# Variants of a minibinder against a Pedobacter response regulator receiver protein

The target was a response regulator receiver protein from Pedobacter.

Target sequence: MQVIEILIVGTNKPILATIERLINKEGQWVATLSYSVKEATSICLEKDFGLLLIGAGLGEDEEVALKQQIAILRPKLPVVKHYGGGSGLLFAEIYQALATS

Starting binder sequence: SRVLRQSRRLFLRTVRALRREFLRIQRESGGRNPRRAQLRFIRFFIRTQKRRREEFERIAEENGADPDDVLEAYEELFNQIFLFYLRAIMAQ

Computed backbone of the complex, before any changes:
């Protein structure tokens, strides 16, 4: 069973750190953080991921731009927004995205 | 405190609803087609948690607490409950 690498994109560093910790505690996933649309797209040019997770802090225009750029660069990469704030949805969002992709 | 009691009550009600749905899925699937059973549970979990988040936020606001602090207290618990039931479906 291969570990799935998840790219997390957002500007709220404390929230991103929490997401990273939760993901990395699971042996089936490993998180990579990025703090801007530009950084995330640069990383996607060089490296494959199983999922891109939009964390906290991006404005709506930034989220749209990211989704558009990823659709061009990595059309099979699922992009999911984590609706954080204690929802308990992080793992369900990951599983849903991976199961339907 | 009141925020802790109200939050704990909502948490326990939510866990009970998740357990009821898990048992219903297991009864109806009979251990067959675990991928379909998992997807059914995932959809129910997501729908339930979105409604619960709104209720937790209201509890925090009504009691003068930071909604993020109240919600964060349950985040890891709900992720682990999700994995527990998802894996139980697969173990069938």
């Amino acid at each position: 069973m291969q570990v799935i690498e998840i790219l997390i994109v957002g500007t709220n560093k404390p929230i991103l750190a929490t997401i990273e910790r939760l993901i990395n505690k699971e042996g089936q996933w490993v998180a990579t953080l990025s703090y801007s649309v530009k950084e995330a797209t640069s990383i996607c040019l060089e490296k494959d991921f199983g999922l891109l997770l939009i964390g906290a802090g991006l404005g709506e225009d930034e989220e749209v731009a990211l989704k558009q750029q990823i659709a061009i660069l990595r059309p099979k990469l699922p992009v999911v927004k984590h609706y954080g704030g204690g929802s308990g949805l992080l793992f369900a969002e990951i599983y849903q995205a991976l199961a339907t992709s | 405190s009141r925020v802790l009691r109200q939050s704990r009550r909502l948490f326990l009600r939510t866990v009970r609803a998740l357990r009821r749905e898990f048992l219903r899925i297991q009864r109806e699937s009979g251990g067959r087609n675990p991928r379909r059973a998992q997807l059914r549970f995932i959809r129910f979990f997501i729908r339930t948690q979105k409604r619960r988040r709104e209720e937790f936020e209201r509890i925090a606001e009504e009691n003068g607490a930071d909604p993020d602090d109240v919600l964060e207290a349950y985040e890891e618990l709900f992720n682990q409950i999700f994995l527990f039931y998802l894996r139980a479906i697969m173990a069938q």

All structures and outcomes described here were computed, and none was measured experimentally.

## Binder helix 3 and the neighboring position 45

In trial 1, E76Q+N79Y ranked far lower than the starting design and could not be placed reliably on the target. Binder Glu76 had formed salt bridges with target Arg21 and Lys25, while binder Asn79 had packed against target Gly88 and Phe91 and hydrogen-bonded to the latter's backbone. Lost charge or added bulk could have been responsible.

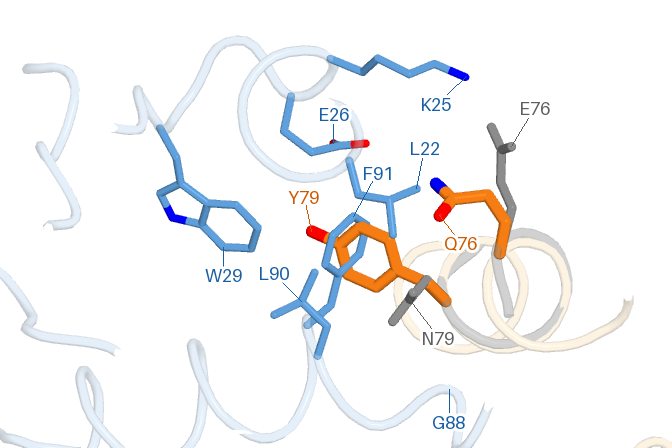
E76Q+N79Y laid onto the earlier pose near target Leu22, Lys25 and Phe91, with old side chains gray, new ones orange and target residues blue. Throughout, dashed lines are the polar contacts of just the one model drawn; the description keeps to bonds found in a majority of the models.

In trial 2, E75K+F82Y was expected to reduce affinity sharply, and its binding mode was uncertain. Binder Glu75 had hydrogen-bonded to the backbone of the target's Gly86–Gly88 loop, and binder Phe82 had rested against target Phe91, Ala92 and Tyr95. A long cation may have suited the loop poorly, or a hydroxyl the nonpolar patch.

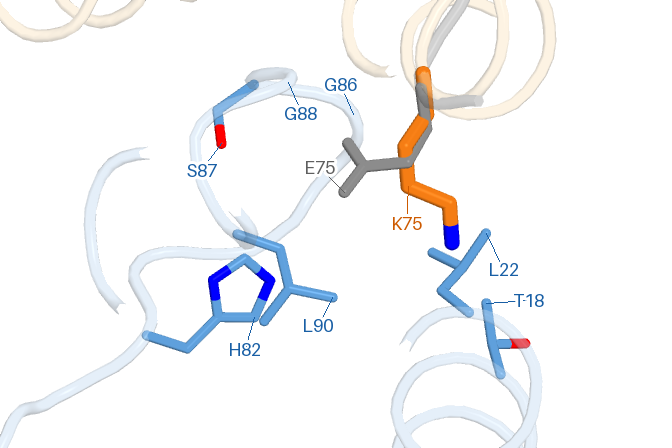
E75K laid onto the earlier pose near target Gly86, Ser87 and Gly88.

F45Y+F78L, in trial 3, also ranked far lower, with no dependable pose. Binder Phe45 had lain against target Ala92, whereas binder Phe78 had only grazed target Gly88. These modest contacts did not explain so large a drop.

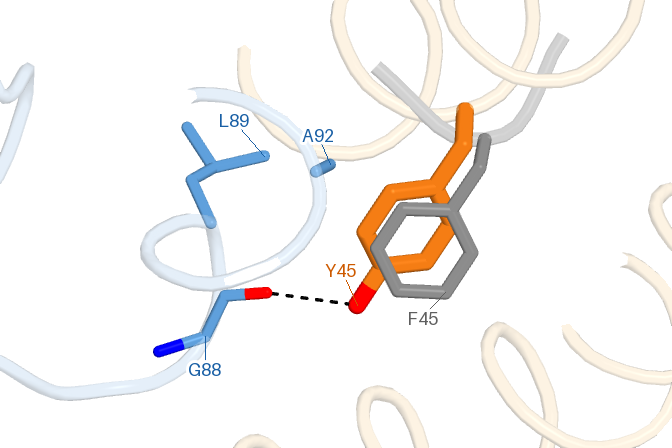
F45Y beside target Gly88, Leu89 and Ala92.

Trial 4 tested E75R+R87Y, which ranked far below the incumbent and gave no trustworthy complex. It again put a long, positive side chain by the target loop, and it removed the salt bridge from binder Arg87 to target Glu26. The two effects could not be separated.

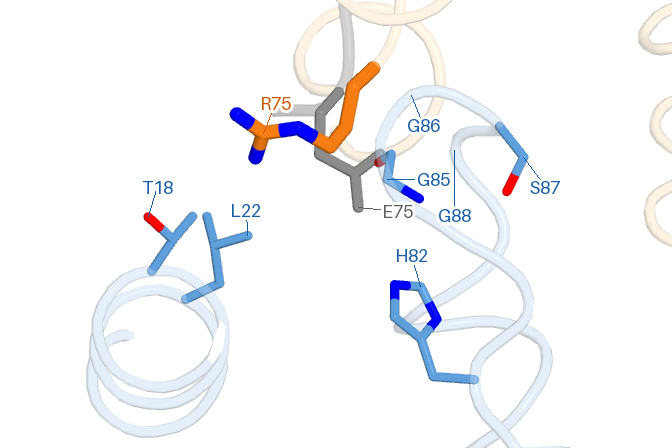
E75R near target Leu22, Gly86 and Ser87.

A large reduction in affinity was expected for F82A+L83R in trial 5. Binder Phe82 and Leu83 had together covered target Phe91 and Tyr95. Truncating one and charging the other probably dismantled this hydrophobic cluster, although the variant's pose was too uncertain to show it.

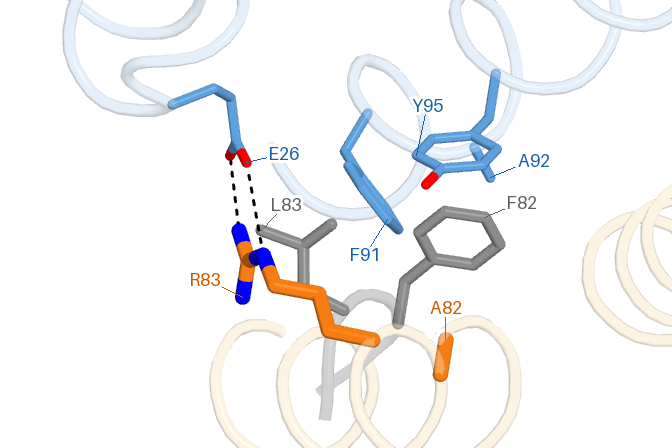
F82A+L83R facing target Phe91, Ala92 and Tyr95.

## Binder helix 2 along target Gly88 to Gln96

In trial 6, F45Y alone was expected to enhance affinity, and it replaced the starting design as the incumbent. Binder Tyr45 kept the contact with target Ala92, added packing against target Gly88 and Leu89, and hydrogen-bonded to the Gly88 backbone. The hydroxyl apparently supplied a polar anchor without sacrificing the ring's packing. This implicated F78L, alone or in combination, in the drop in trial 3.

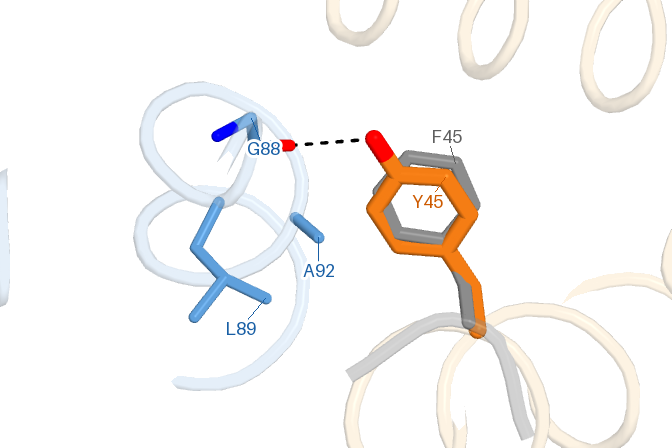
F45Y with target Gly88, Leu89 and Ala92.

L12I+K50R left the ranking essentially unchanged in trial 7 and was not kept. Binder position 12, on helix 1, made no lasting target contact, and either lysine or arginine at binder position 50 merely brushed target Leu89.

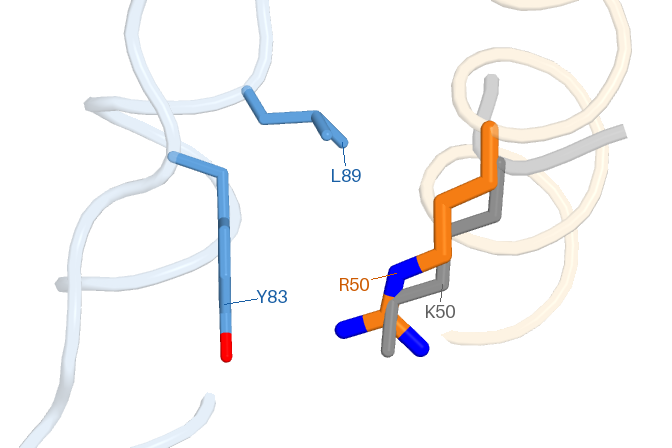
K50R near target Tyr83 and Leu89.

In trial 8, R24K+I42T ranked about level with the incumbent, which was retained. Binder position 24 lay outside the interface. Binder Ile42 had touched target Gln96, and threonine also reached target Ala92 and Tyr95. Binder Gln38 and Leu39 gained contacts with target Tyr95 and Ala99, respectively, while binder Tyr45 lost target Leu89. The broader footprint brought no predicted benefit.

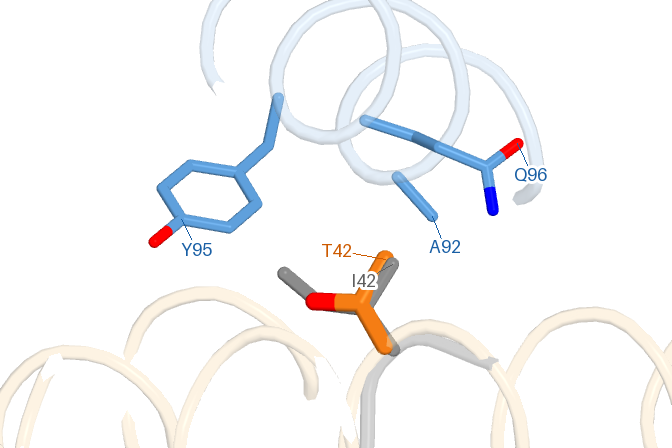
I42T against target Ala92, Tyr95 and Gln96.

## Around the target's glycine-rich loop

E75S, in trial 9, was expected to leave affinity about the same and was not adopted. Binder Ser75 made only glancing contact with target Ser87 and Gly88, giving up glutamate's backbone hydrogen bonds. Those bonds evidently contributed little overall, perhaps because they barely repaid the cost of stripping water from a carboxylate. Loss of glutamate alone was therefore unlikely to explain trials 2 and 4.

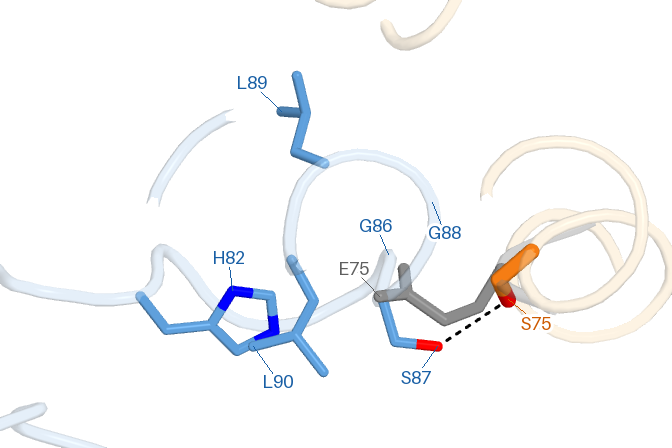
E75S beside target Gly86, Ser87 and Gly88.

In trial 10, R53T+N79F ranked far lower and yielded no credible pose. Binder Arg53 had hydrogen-bonded to the backbone of target Gly84, and binder Asn79 to that of target Phe91. Phenylalanine's side chain cannot form such a bond and may have crowded the site. Like trial 1, this cast suspicion on an aromatic ring at binder position 79 without isolating it.

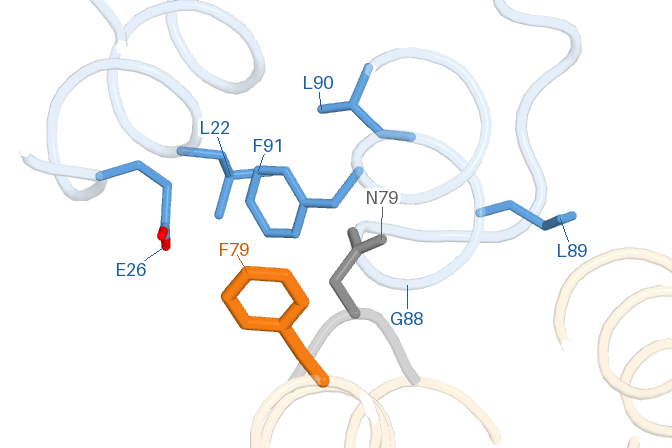
N79F among target Leu22, Gly88 and Phe91.

R53N+F78L ranked lower in trial 11. Binder Asn53 bonded to the backbone of target Gly85 instead of Gly84, and binder Leu78 had no persistent target contact. Despite some gains elsewhere, binder Gln49 lost its hydrogen bond to target Ser87, and binder Tyr45 and Leu71 lost packing with target Leu89 and Gly86, respectively. Binder Phe78 may have helped position the helices, but F78L was never tested alone.

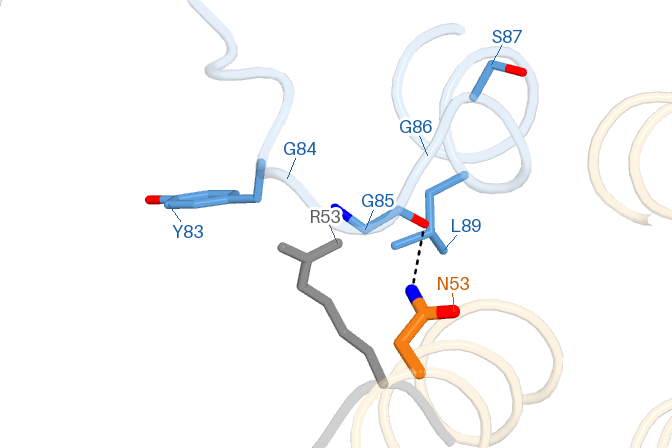
R53N along target Gly84, Gly85 and Ser87.

In trial 12, the single mutation N79S was expected to reduce affinity. Binder Ser79 still touched target Phe91 but lost the backbone hydrogen bond and the packing against target Gly88. Serine was probably too short, suggesting that asparagine offered a useful combination of reach and polarity.

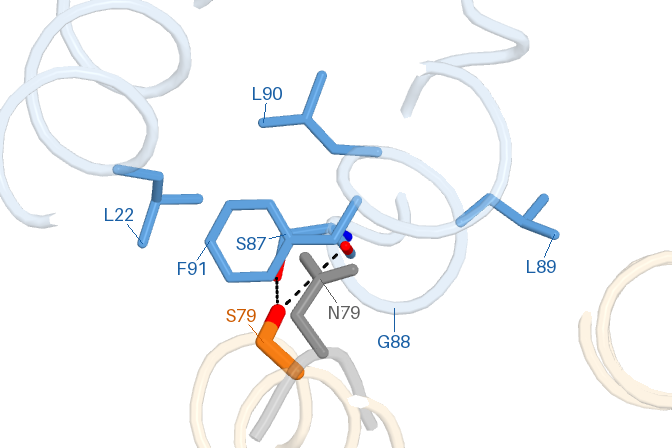
N79S near target Gly88 and Phe91.

Q49I+R53D ranked higher in trial 13, and both mutations joined F45Y in the incumbent. Binder Ile49 gave up glutamine's hydrogen bond to the target Ser87 backbone but stayed against target Leu89. Binder Asp53 bonded to target Ser87, replacing arginine's bond to target Gly84. Among other shifts, binder Lys50 settled against target Leu89, and binder Glu75 lost its bond to target Gly86. The pair plausibly gave the leucine a nonpolar neighbor while keeping a polar partner for the serine, though neither mutation could be credited alone.

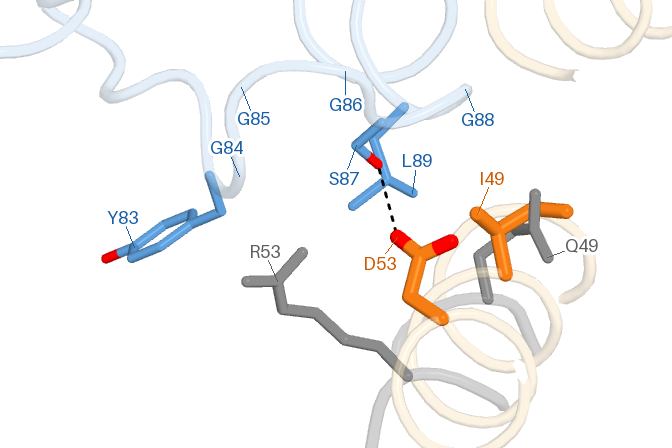
Q49I+R53D beside target Gly84, Ser87 and Leu89.

In trial 14, E75G+L86V was expected to enhance affinity further and was carried forward. Binder Glu75 had packed against target Leu22, Gly86 and Ser87, whereas glycine scarcely met the loop. Binder Val86 preserved leucine's contact with target Tyr95, and binder Asn79 gained a hydrogen bond to the target Ser87 backbone. Removing the glutamate may have let the loop settle against that asparagine, but the valine could also have contributed.

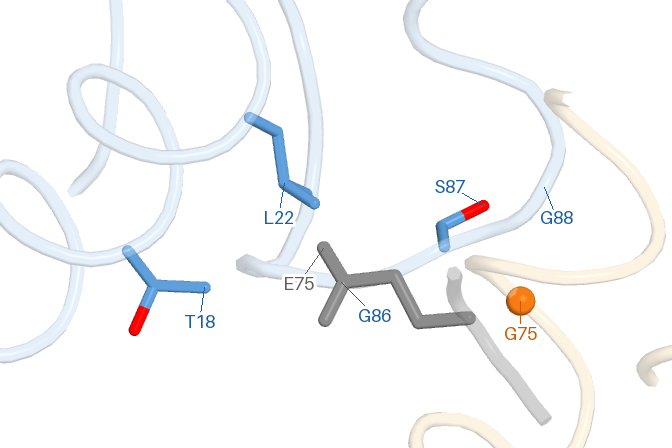
E75G near target Leu22, Gly86 and Ser87.

## The helical surface around target Ala92

Trial 15 introduced K50H+F82I, which ranked below the incumbent. Binder His50 maintained contact with target Leu89, but binder Ile82 retained only target Ala92, losing Phe91 and Tyr95. The hydrogen bond from binder Gln80 to target Glu26 also disappeared. Lost aromatic packing was a plausible cause, although the histidine's effect was not isolated.

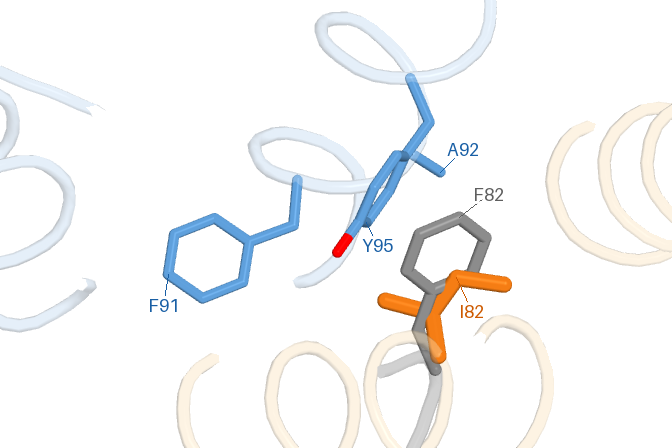
F82I facing target Phe91, Ala92 and Tyr95.

In trial 16, I46R+F82D was expected to reduce affinity greatly, and no reliable complex emerged. Binder Ile46 had packed against target Leu89, Ala92 and Gln96, adjoining the patch covered by binder Phe82. Both mutations directed charges at a largely nonpolar surface, where burying them was probably costly.

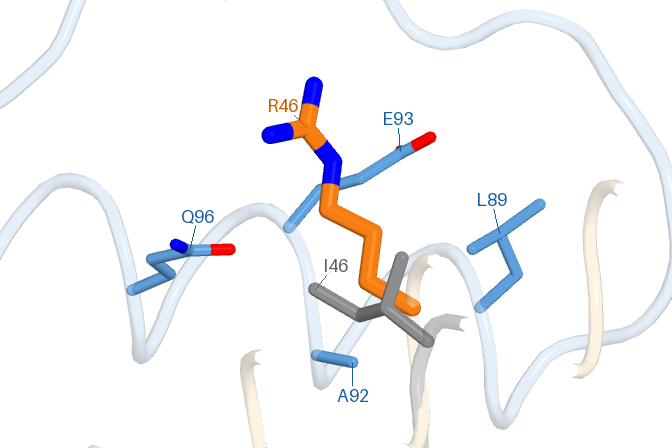
I46R near target Leu89, Ala92, Glu93 and Gln96.

## The interface as a whole

The best design was that of trial 14. It carried F45Y+Q49I+R53D+E75G+L86V, ranked far higher than the start and had a confidently predicted interface.

Final binder sequence: SRVLRQSRRLFLRTVRALRREFLRIQRESGGRNPRRAQLRFIRFYIRTIKRRDEEFERIAEENGADPDDVLEAYGELFNQIFLFYVRAIMAQ

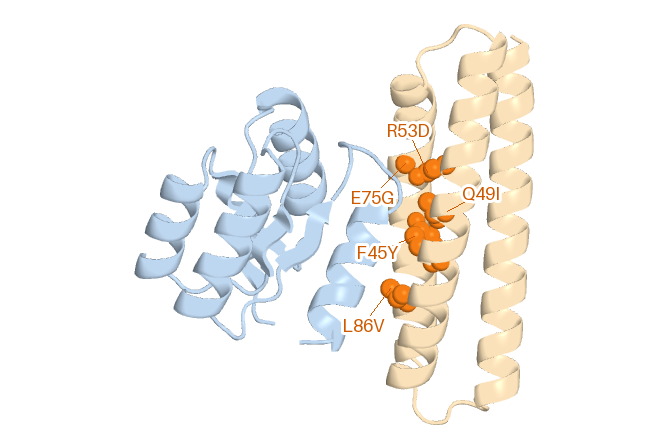
The final complex, with the target pale blue, the binder pale orange and side chains that differ from the start shown as orange spheres.

The predictions favored hydrophobic coverage of target Leu89, Phe91, Ala92 and Tyr95. The binder supplied it through Ile42, Ile46 and Ile49 on helix 2 and Phe82, Leu83 and Val86 on helix 3, with the aromatic ring at position 82 spanning more of the patch than isoleucine did.

Near the target's glycine-rich loop, they favored backbone hydrogen bonds from binder Tyr45 and Asn79, the preferences best supported by single mutations. Binder Asp53 and Gly75 were each favored only as part of a pair. At the polar edge, the best design kept binder Glu76 opposite target Arg21 and Lys25, and binder Gln80 and Arg87 opposite target Glu26.

The predictions argued against serine at binder position 79. On the weaker evidence of paired mutations, they also argued against charges at binder positions 46, 82 and 83, aromatic rings at 79, long cations at 75, loss of the edge salt bridges, and replacement of binder Phe78 or Phe82.